Biochemist: The target is a cullin neddylation domain-containing protein from Digenea, possibly just one domain of it, and the binder is a nanobody.

Target sequence: MPLTPENQVQSITVKESEPERQETRARADENRRYVIEATIVRVMKARKTLGHGQLVVEVIEQLKSRFVPTPVMIKQRIESLIEREFLARMEDDRRVYRYLA

Starting nanobody: QVQLVESGGGLVQAGGSLRLSCAASRSIYGADYMGWYRQAPGKQRELVADISSDGDTKYADSVKGRFTIARDNAKNTAYLQMNSLKPEDTAVYYCNAYFEDLGGLELWGQGTQVTVSS

A model of the two together, with the target as the first chain:
Amino acid sequence: MPLTPENQVQSITVKESEPERQETRARADENRRYVIEATIVRVMKARKTLGHGQLVVEVIEQLKSRFVPTPVMIKQRIESLIEREFLARMEDDRRVYRYLA
Amino acid sequence: QVQLVESGGGLVQAGGSLRLSCAASRSIYGADYMGWYRQAPGKQRELVADISSDGDTKYADSVKGRFTIARDNAKNTAYLQMNSLKPEDTAVYYCNAYFEDLGGLELWGQGTQVTVSS
């Protein structure tokens, strides 16, 4: 289980300068990536196997009331999860993912 | 809007060679997989070869050692070198591309005829 931002010691950012605004945007981007990854894992844990197009659709459907992730953002998170062995591409169809664990 | 432009088919004598080309138009997104399928009259469409953006290839058993697939990622273009052609290779060859950056968009070319005479 990955650490959440609340479990880390972080400095308080002041929003009055460009570097401080960049830190605030970086935290928001990190939170979006975490939410996308958690959503992918939740979907794949329930489905066990799912094609890429279907996974993208389900992730967007679950998140669209909060923010709309792009297909590129979703693909990047899928690739991160594959690298970390939460998912694998199926041998007989590289367009389909399988949940690991 | 992404389109596939394919070329290189034709009539060739058995034992000859042909080179097919397929390019994805005007997209800044790279295809994750590009390749060819073929369909002979009265038969189902079958995979001939494909190649991932990382260069990982897959070939049908019937063409291994005779066909070579390659790609140029910067141009979103794939090439199929077909050597030692046999009459059994006669078919319409269709280019296929798959774009994960576009949500799993799959595109097909219009097909190019390859005819191998005995």

Where is the site?

Structural biologist: It spans the target's helical residues His52, Gly53, Val56, Pro71, Val72, Lys75 and Glu79, strand residues Arg89 and Tyr97, and a loop from Glu91 to Arg95. Numbering is sequential along each chain, not by an antibody scheme. All structures and effects on binding here are computed predictions rather than measurements.

Biochemist: Each round edits the parent sequence, the best nanobody so far. How would you label Asp32Gly + Lys58Arg: beneficial, detrimental or neutral?

Structural biologist: Strongly detrimental, by prediction. In the parent, Asp32 in CDR1 forms a salt bridge with the target's Lys75, while Lys58 in CDR2 only grazes the target's Asp92 and Arg94. The variant has no reliable placement. Glycine cannot supply that charge pair, but either edit could be responsible.

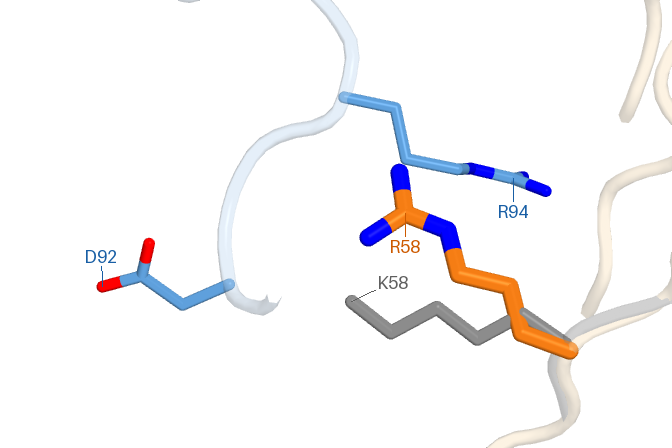
Lys58Arg is overlaid on the parent's pose near target Asp92 and Arg94, with the old side chain gray, the new one orange and target residues blue. Here and below, any dashes link polar atoms that lie close in one sampled model; some don't hold up in repeat predictions, and the text doesn't count them.

Biochemist: Suppose someone swaps in Tyr33Phe. Is that an upgrade for binding?

Structural biologist: Yes, a predicted upgrade, and it becomes the parent sequence. Tyr33 in CDR1 rests against the target's Arg94. Phe33 keeps that contact and also reaches the target's Arg95, while the binder's Tyr98 now meets the target's His52. Aromatic rings pack well against arginine, and dropping the hydroxyl may let this one settle more comfortably.

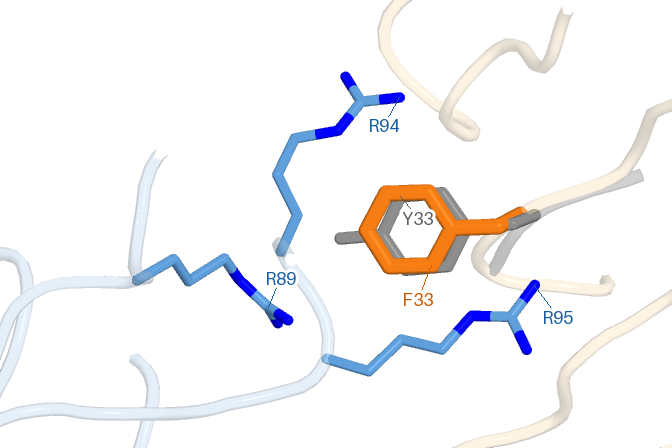
Tyr33Phe is shown with target Arg89, Arg94 and Arg95.

Biochemist: Is Asp101Gly deleterious to binding?

Structural biologist: Yes, it is predicted to be. Asp101 in CDR3 lies against the target's Val72 and pairs with its Lys75. Gly101 only brushes those residues and the neighboring Pro71. Removing the side chain gives up both packing and charge, which probably explains the decline.

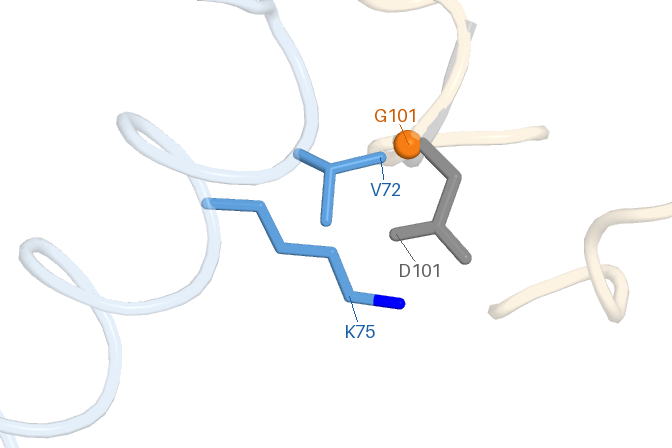
Asp101Gly is shown with target Val72 and Lys75.

Biochemist: Which label fits Ser52Asn + Asn96Ser?

Structural biologist: Detrimental, in the prediction. Position 52 in CDR2 hardly reaches the target's Arg94 with either side chain. Asn96 in CDR3 hydrogen-bonds to the target's Arg95, whereas the shorter Ser96 makes no consistent contact. The binder's Phe33 gains packing on the target's Arg89. The lost hydrogen bond is a plausible cost, though the edits are not separated.

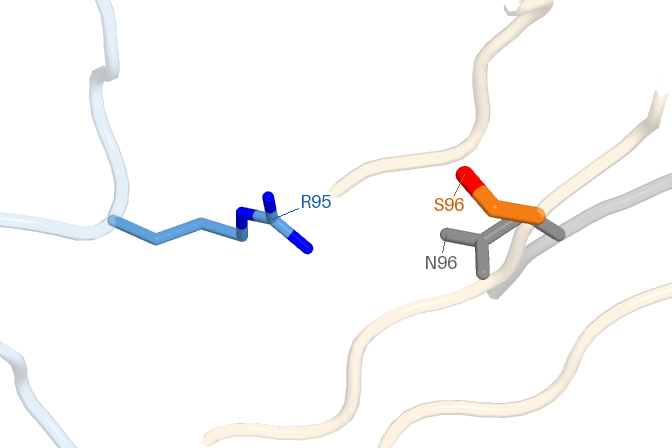
Asn96Ser is shown with target Arg95.

Biochemist: Would Glu106Asn be an upgrade?

Structural biologist: No, a predicted downgrade. Glu106 in CDR3 makes a salt bridge with the target's Arg95, and Asn106 offers only a neutral hydrogen bond. The binder's Phe33 also loses its packing on that arginine, and its Tyr98 leaves the target's His52. This suggests the negative charge matters beyond simply providing a polar partner.

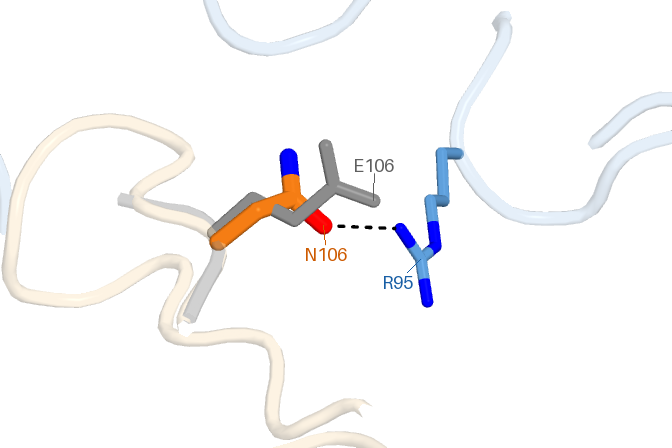
Glu106Asn is shown with target Arg95.

Biochemist: Does Asp101Thr harm binding?

Structural biologist: Yes, the predicted harm is large. Thr101 packs against the target's Val72 and Lys75 but cannot keep aspartate's salt bridge. Elsewhere, the binder's Glu100 pairs with that lysine, and the target's Arg95 gains a hydrogen bond from binder Tyr37 while losing binder Phe33. The missing charge fits both threonine and glycine, but the contacts don't explain why threonine fares worse.

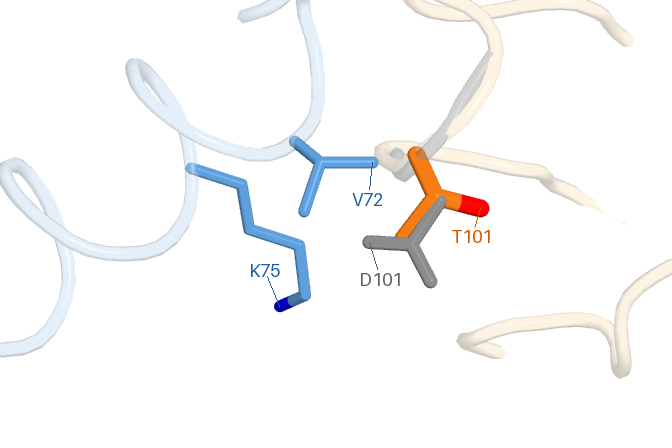
Asp101Thr is shown with target Val72 and Lys75.

Biochemist: Beneficial, detrimental or neutral for Glu100Trp?

Structural biologist: Predicted to be severely detrimental. Glu100 in CDR3 forms a salt bridge with the target's Arg89, packs against its His52 and Lys75, and makes a backbone hydrogen bond to that histidine. It also sits near the target's like-charged Glu79. Tryptophan removes that repulsion, yet no dependable complex emerges. The lost charge, the added bulk or both could be to blame.

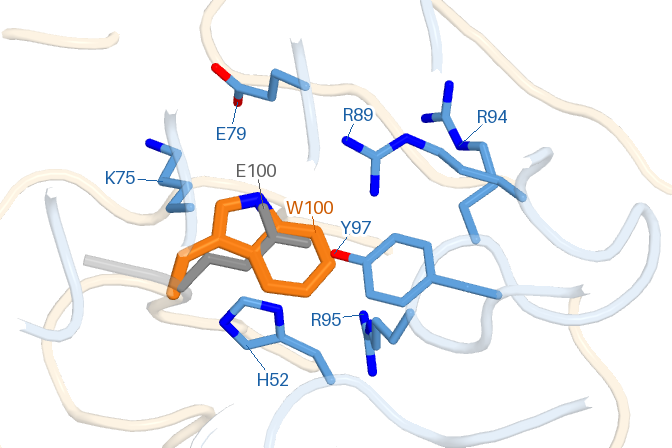
Glu100Trp is shown with target His52, Lys75, Glu79, Arg89, Arg94, Arg95 and Tyr97.

Biochemist: Suppose Tyr98His goes in. An upgrade?

Structural biologist: Yes, an upgrade by prediction, and it joins Phe33 in the parent sequence. Like tyrosine, His98 in CDR3 packs against the target's His52 and Arg95, so the differences lie around it. Framework Tyr37 gains a hydrogen bond to the target's Arg95, and framework Leu47 meets the target's Asp92. The binder's Phe33 trades the target's Arg95 for Arg89, and its Asn96 loses its hydrogen bond. The smaller ring may let the framework approach the target's loop.

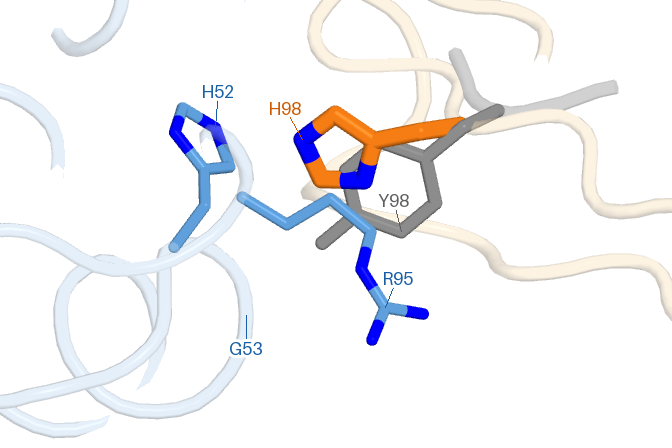
Tyr98His is shown with target His52, Gly53 and Arg95.

Biochemist: Is Asp50Trp + Gly104Tyr deleterious?

Structural biologist: Yes, heavily so in the prediction. Asp50 in CDR2 pairs with the target's Arg94, and Gly104 in CDR3 skims the target's His52 and Gly53. With both replaced, the binding arrangement is uncertain. The pair removes a salt bridge and introduces large rings where small residues sit, and either change might be disruptive.

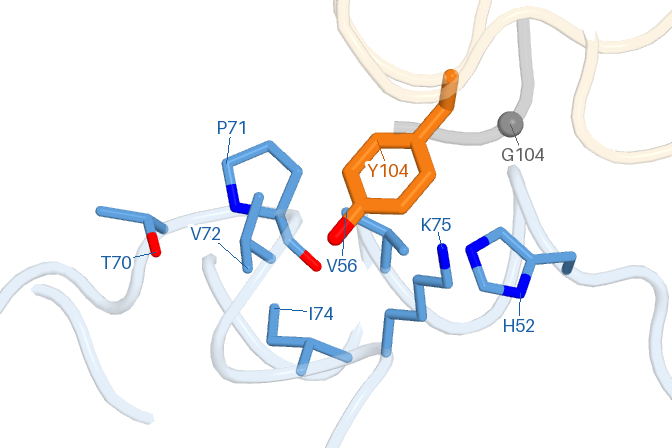
Gly104Tyr is overlaid on the parent's pose with target His52, Val56, Thr70, Pro71, Val72, Ile74 and Lys75.

Biochemist: What label does His98Asn + Gly104Thr get?

Structural biologist: Detrimental, by a wide predicted margin. The parent's His98 packs against the target's His52 and Arg95, with Gly104 lightly touching the nearby helix, but the variant cannot be placed with confidence. Asparagine lacks a ring for packing, and branched threonine restricts a backbone that glycine leaves flexible. Their shares of the loss are unknown.

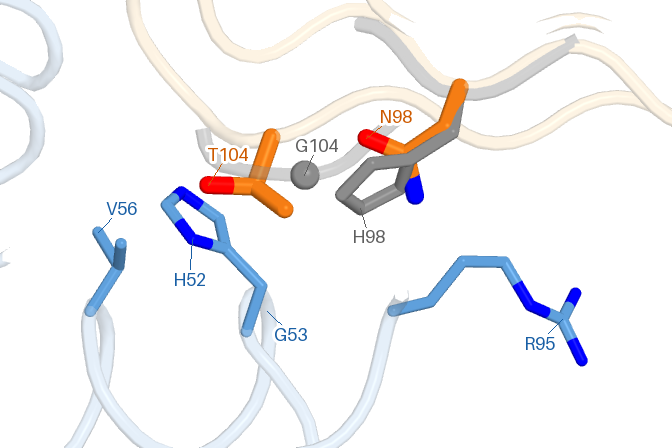
His98Asn + Gly104Thr is overlaid on the parent's pose with target His52, Gly53, Val56 and Arg95.

Biochemist: Would swapping in Lys58Asp + Gly103Thr improve binding?

Structural biologist: No, it is a major predicted downgrade, with no trustworthy pose. Lys58 in this parent lies against the target's Glu91, so aspartate could bring like charges together. Gly103 in CDR3 passes lightly over the target's His52, Gly53, Val56 and Pro71, where threonine might crowd the surface or reshape the loop. Neither explanation is isolated.

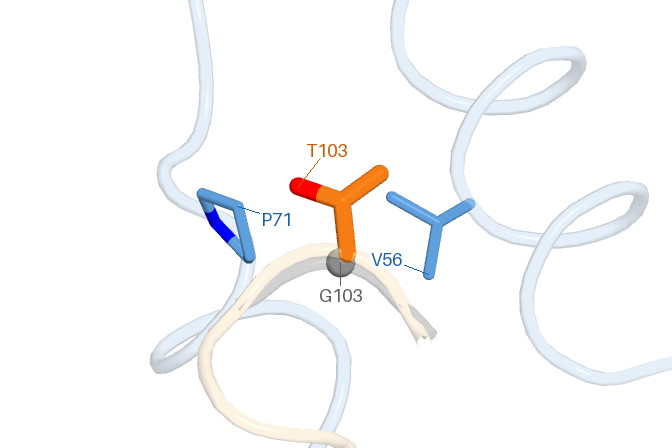
Gly103Thr is shown with target Val56 and Pro71.

Biochemist: Is Lys58Leu + Glu106Asp deleterious?

Structural biologist: No, it is predicted to be advantageous, and both edits enter the parent sequence. Position 58 moves from the target's Glu91 to its Arg94, where leucine can pack without bringing another positive charge. Asp106 preserves the salt bridge to the target's Arg95 with a shorter side chain, although the binder's Asn96 stops packing on that arginine. The credit belongs to the pair.

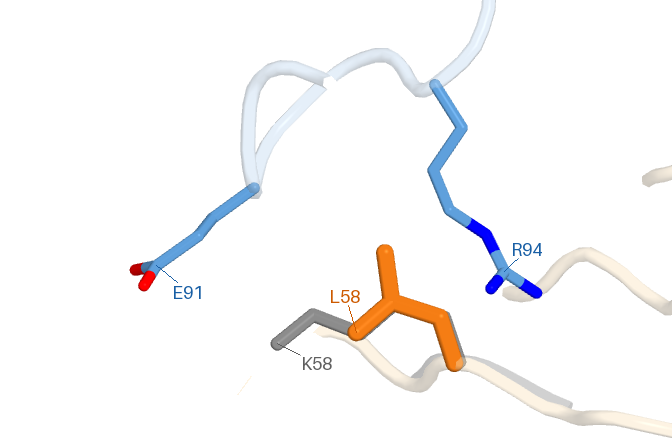
Lys58Leu is shown with target Glu91 and Arg94.

Biochemist: Choose a label for Gly104Lys.

Structural biologist: Markedly detrimental, as predicted. Gly104 only grazes the target's His52 and Gly53, and Lys104 finds no steady partner, so lost contacts hardly explain the size of the drop. CDR3 may need glycine's backbone freedom here. That would also fit the tyrosine and threonine variants, though each carries a second edit.

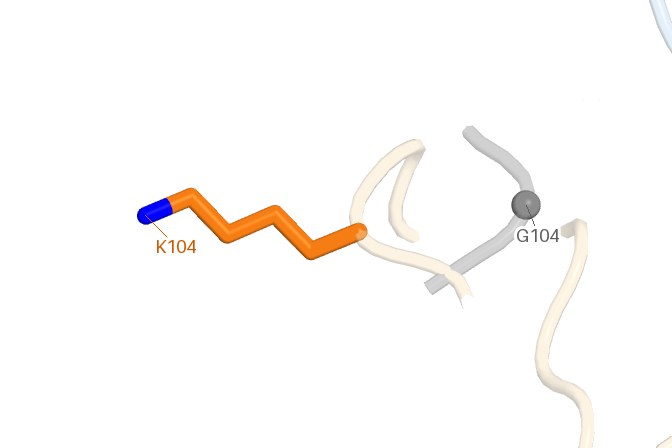
Gly104Lys is shown with the parent overlaid on the variant's pose and no target residue close enough to draw.

Biochemist: Would Ser52Phe + Asp106Asn be an upgrade?

Structural biologist: No, a steep downgrade in the prediction, with no convincing complex. The binder's Ser52 sits at the fringe of the target's Arg94, where phenylalanine may not fit. Asn106 removes the charge that pairs with the target's Arg95. Asparagine there is already unfavorable in an earlier parent, so it probably contributes, but phenylalanine's role is unresolved.

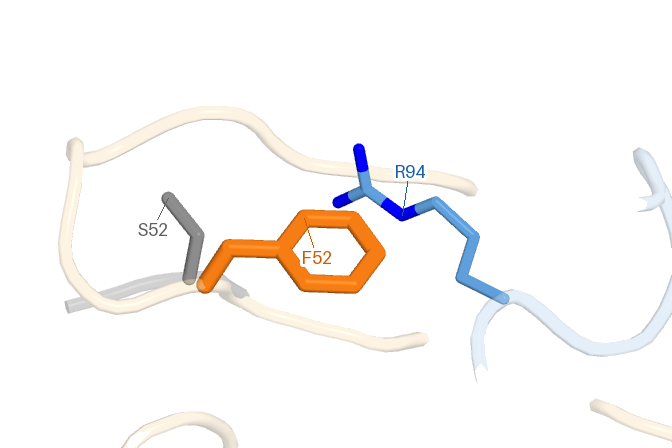
Ser52Phe is overlaid on the parent's pose beside target Arg94.

Biochemist: Is Phe33Gln + Glu100Asn harmful to binding?

Structural biologist: Yes, it is predicted to be very harmful. Phe33 packs against the target's Arg89 and Arg94. Glu100 pairs with the same Arg89, hydrogen-bonds to the target's Tyr97 and rests against its His52 and Lys75. The variant has no well-defined pose. Losing the ring and the charge together plausibly leaves that arginine poorly partnered, though neither edit can be singled out.

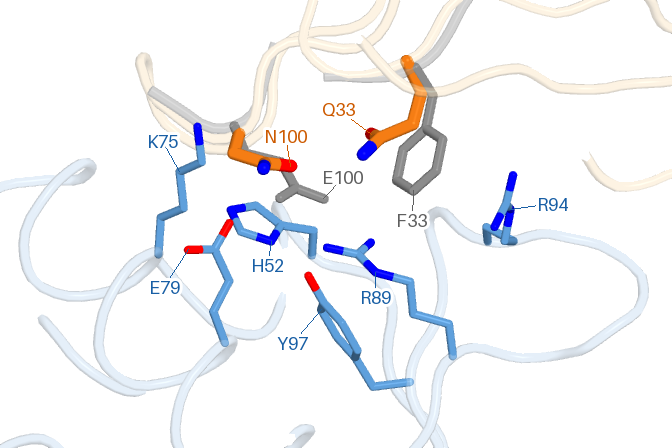
Phe33Gln + Glu100Asn is overlaid on the parent's pose with target His52, Lys75, Glu79, Arg89, Arg94 and Tyr97.

Biochemist: How do you label Asp101Trp?

Structural biologist: Detrimental, by prediction. Despite its size, Trp101 makes only glancing contact with the target's Pro71, Val72 and Lys75, giving up aspartate's packing and salt bridge. The binder's Glu100 pairs with the lysine instead, evidently without compensating. Tiny, branched and aromatic replacements all fall short here, which points to the missing charge.

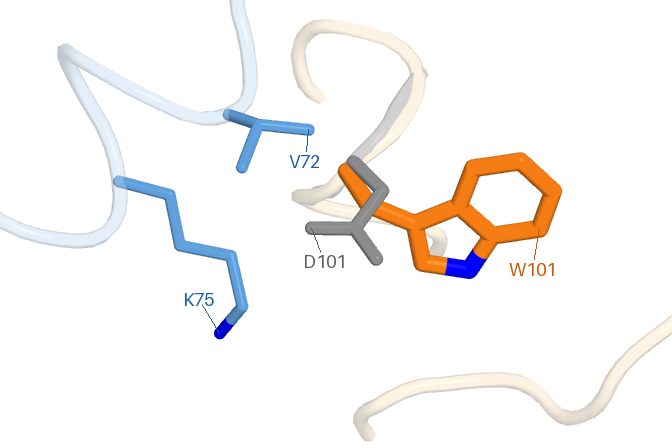
Asp101Trp is shown with target Val72 and Lys75.

Biochemist: Suppose someone swaps in His98Tyr + Asp106Ser. Is that an upgrade?

Structural biologist: No, a large predicted downgrade. Tyr98 keeps contact with the target's Arg95 but loses its His52, and Ser106 scarcely reaches the arginine that aspartate pairs with. Framework Tyr37, Leu47 and Trp108 lose their contacts with the target's Asp93, Asp92 and Arg95, respectively. The binder's Asn96 and Glu100 regain hydrogen bonds to the target's Arg95 and His52, apparently too little in return. Earlier rounds suggest both edits contribute.

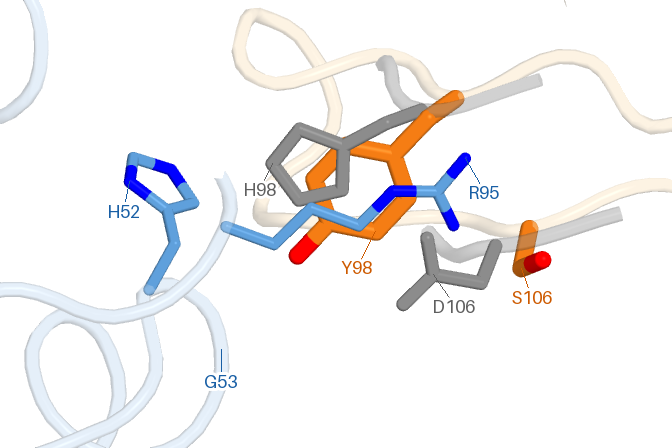
His98Tyr + Asp106Ser is shown with target His52, Gly53 and Arg95.

Biochemist: Which design comes out best overall?

Structural biologist: The one carrying Tyr33Phe + Lys58Leu + Tyr98His + Glu106Asp. It is predicted to bind far better than the starting nanobody, with a confidently modelled interface.

Final nanobody: QVQLVESGGGLVQAGGSLRLSCAASRSIYGADFMGWYRQAPGKQRELVADISSDGDTLYADSVKGRFTIARDNAKNTAYLQMNSLKPEDTAVYYCNAHFEDLGGLDLWGQGTQVTVSS

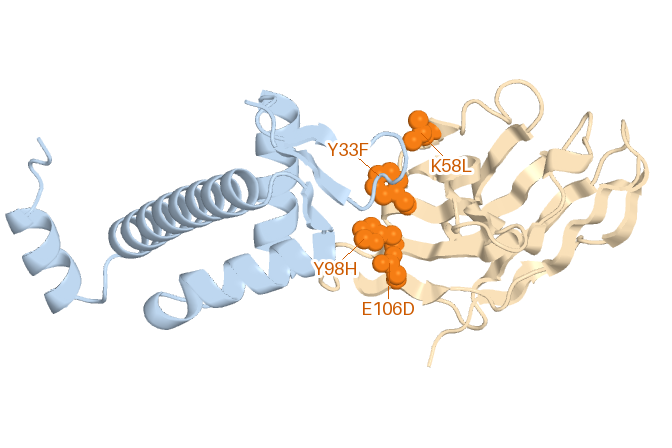
The final complex is shown with the target pale blue, the binder pale orange and the side chains that differ from the start as orange spheres.

Biochemist: So what does this target want from a binder?

Structural biologist: The predictions favor acidic side chains facing its basic residues. Binder Asp32 and Asp101 pair with target Lys75, Glu100 with Arg89, Asp50 and Asp56 with Arg94, and Asp106 with Arg95. Single edits support the acids at 100, 101 and 106 most directly.

Around those charges, they favor packing from phenylalanine at binder position 33 and histidine at 98, each preferred to tyrosine, and leucine at 58, which is supported only alongside Asp106. Framework Tyr37, Leu47 and Trp108 add contacts with the target's loop.

They disfavor neutralizing the acids, even for a hydrogen bond or a large ring, and replacing the binder's Gly104 despite its light contact. Extra bulk at binder positions 50, 52 and 103 also looks risky, though that evidence comes only from paired edits.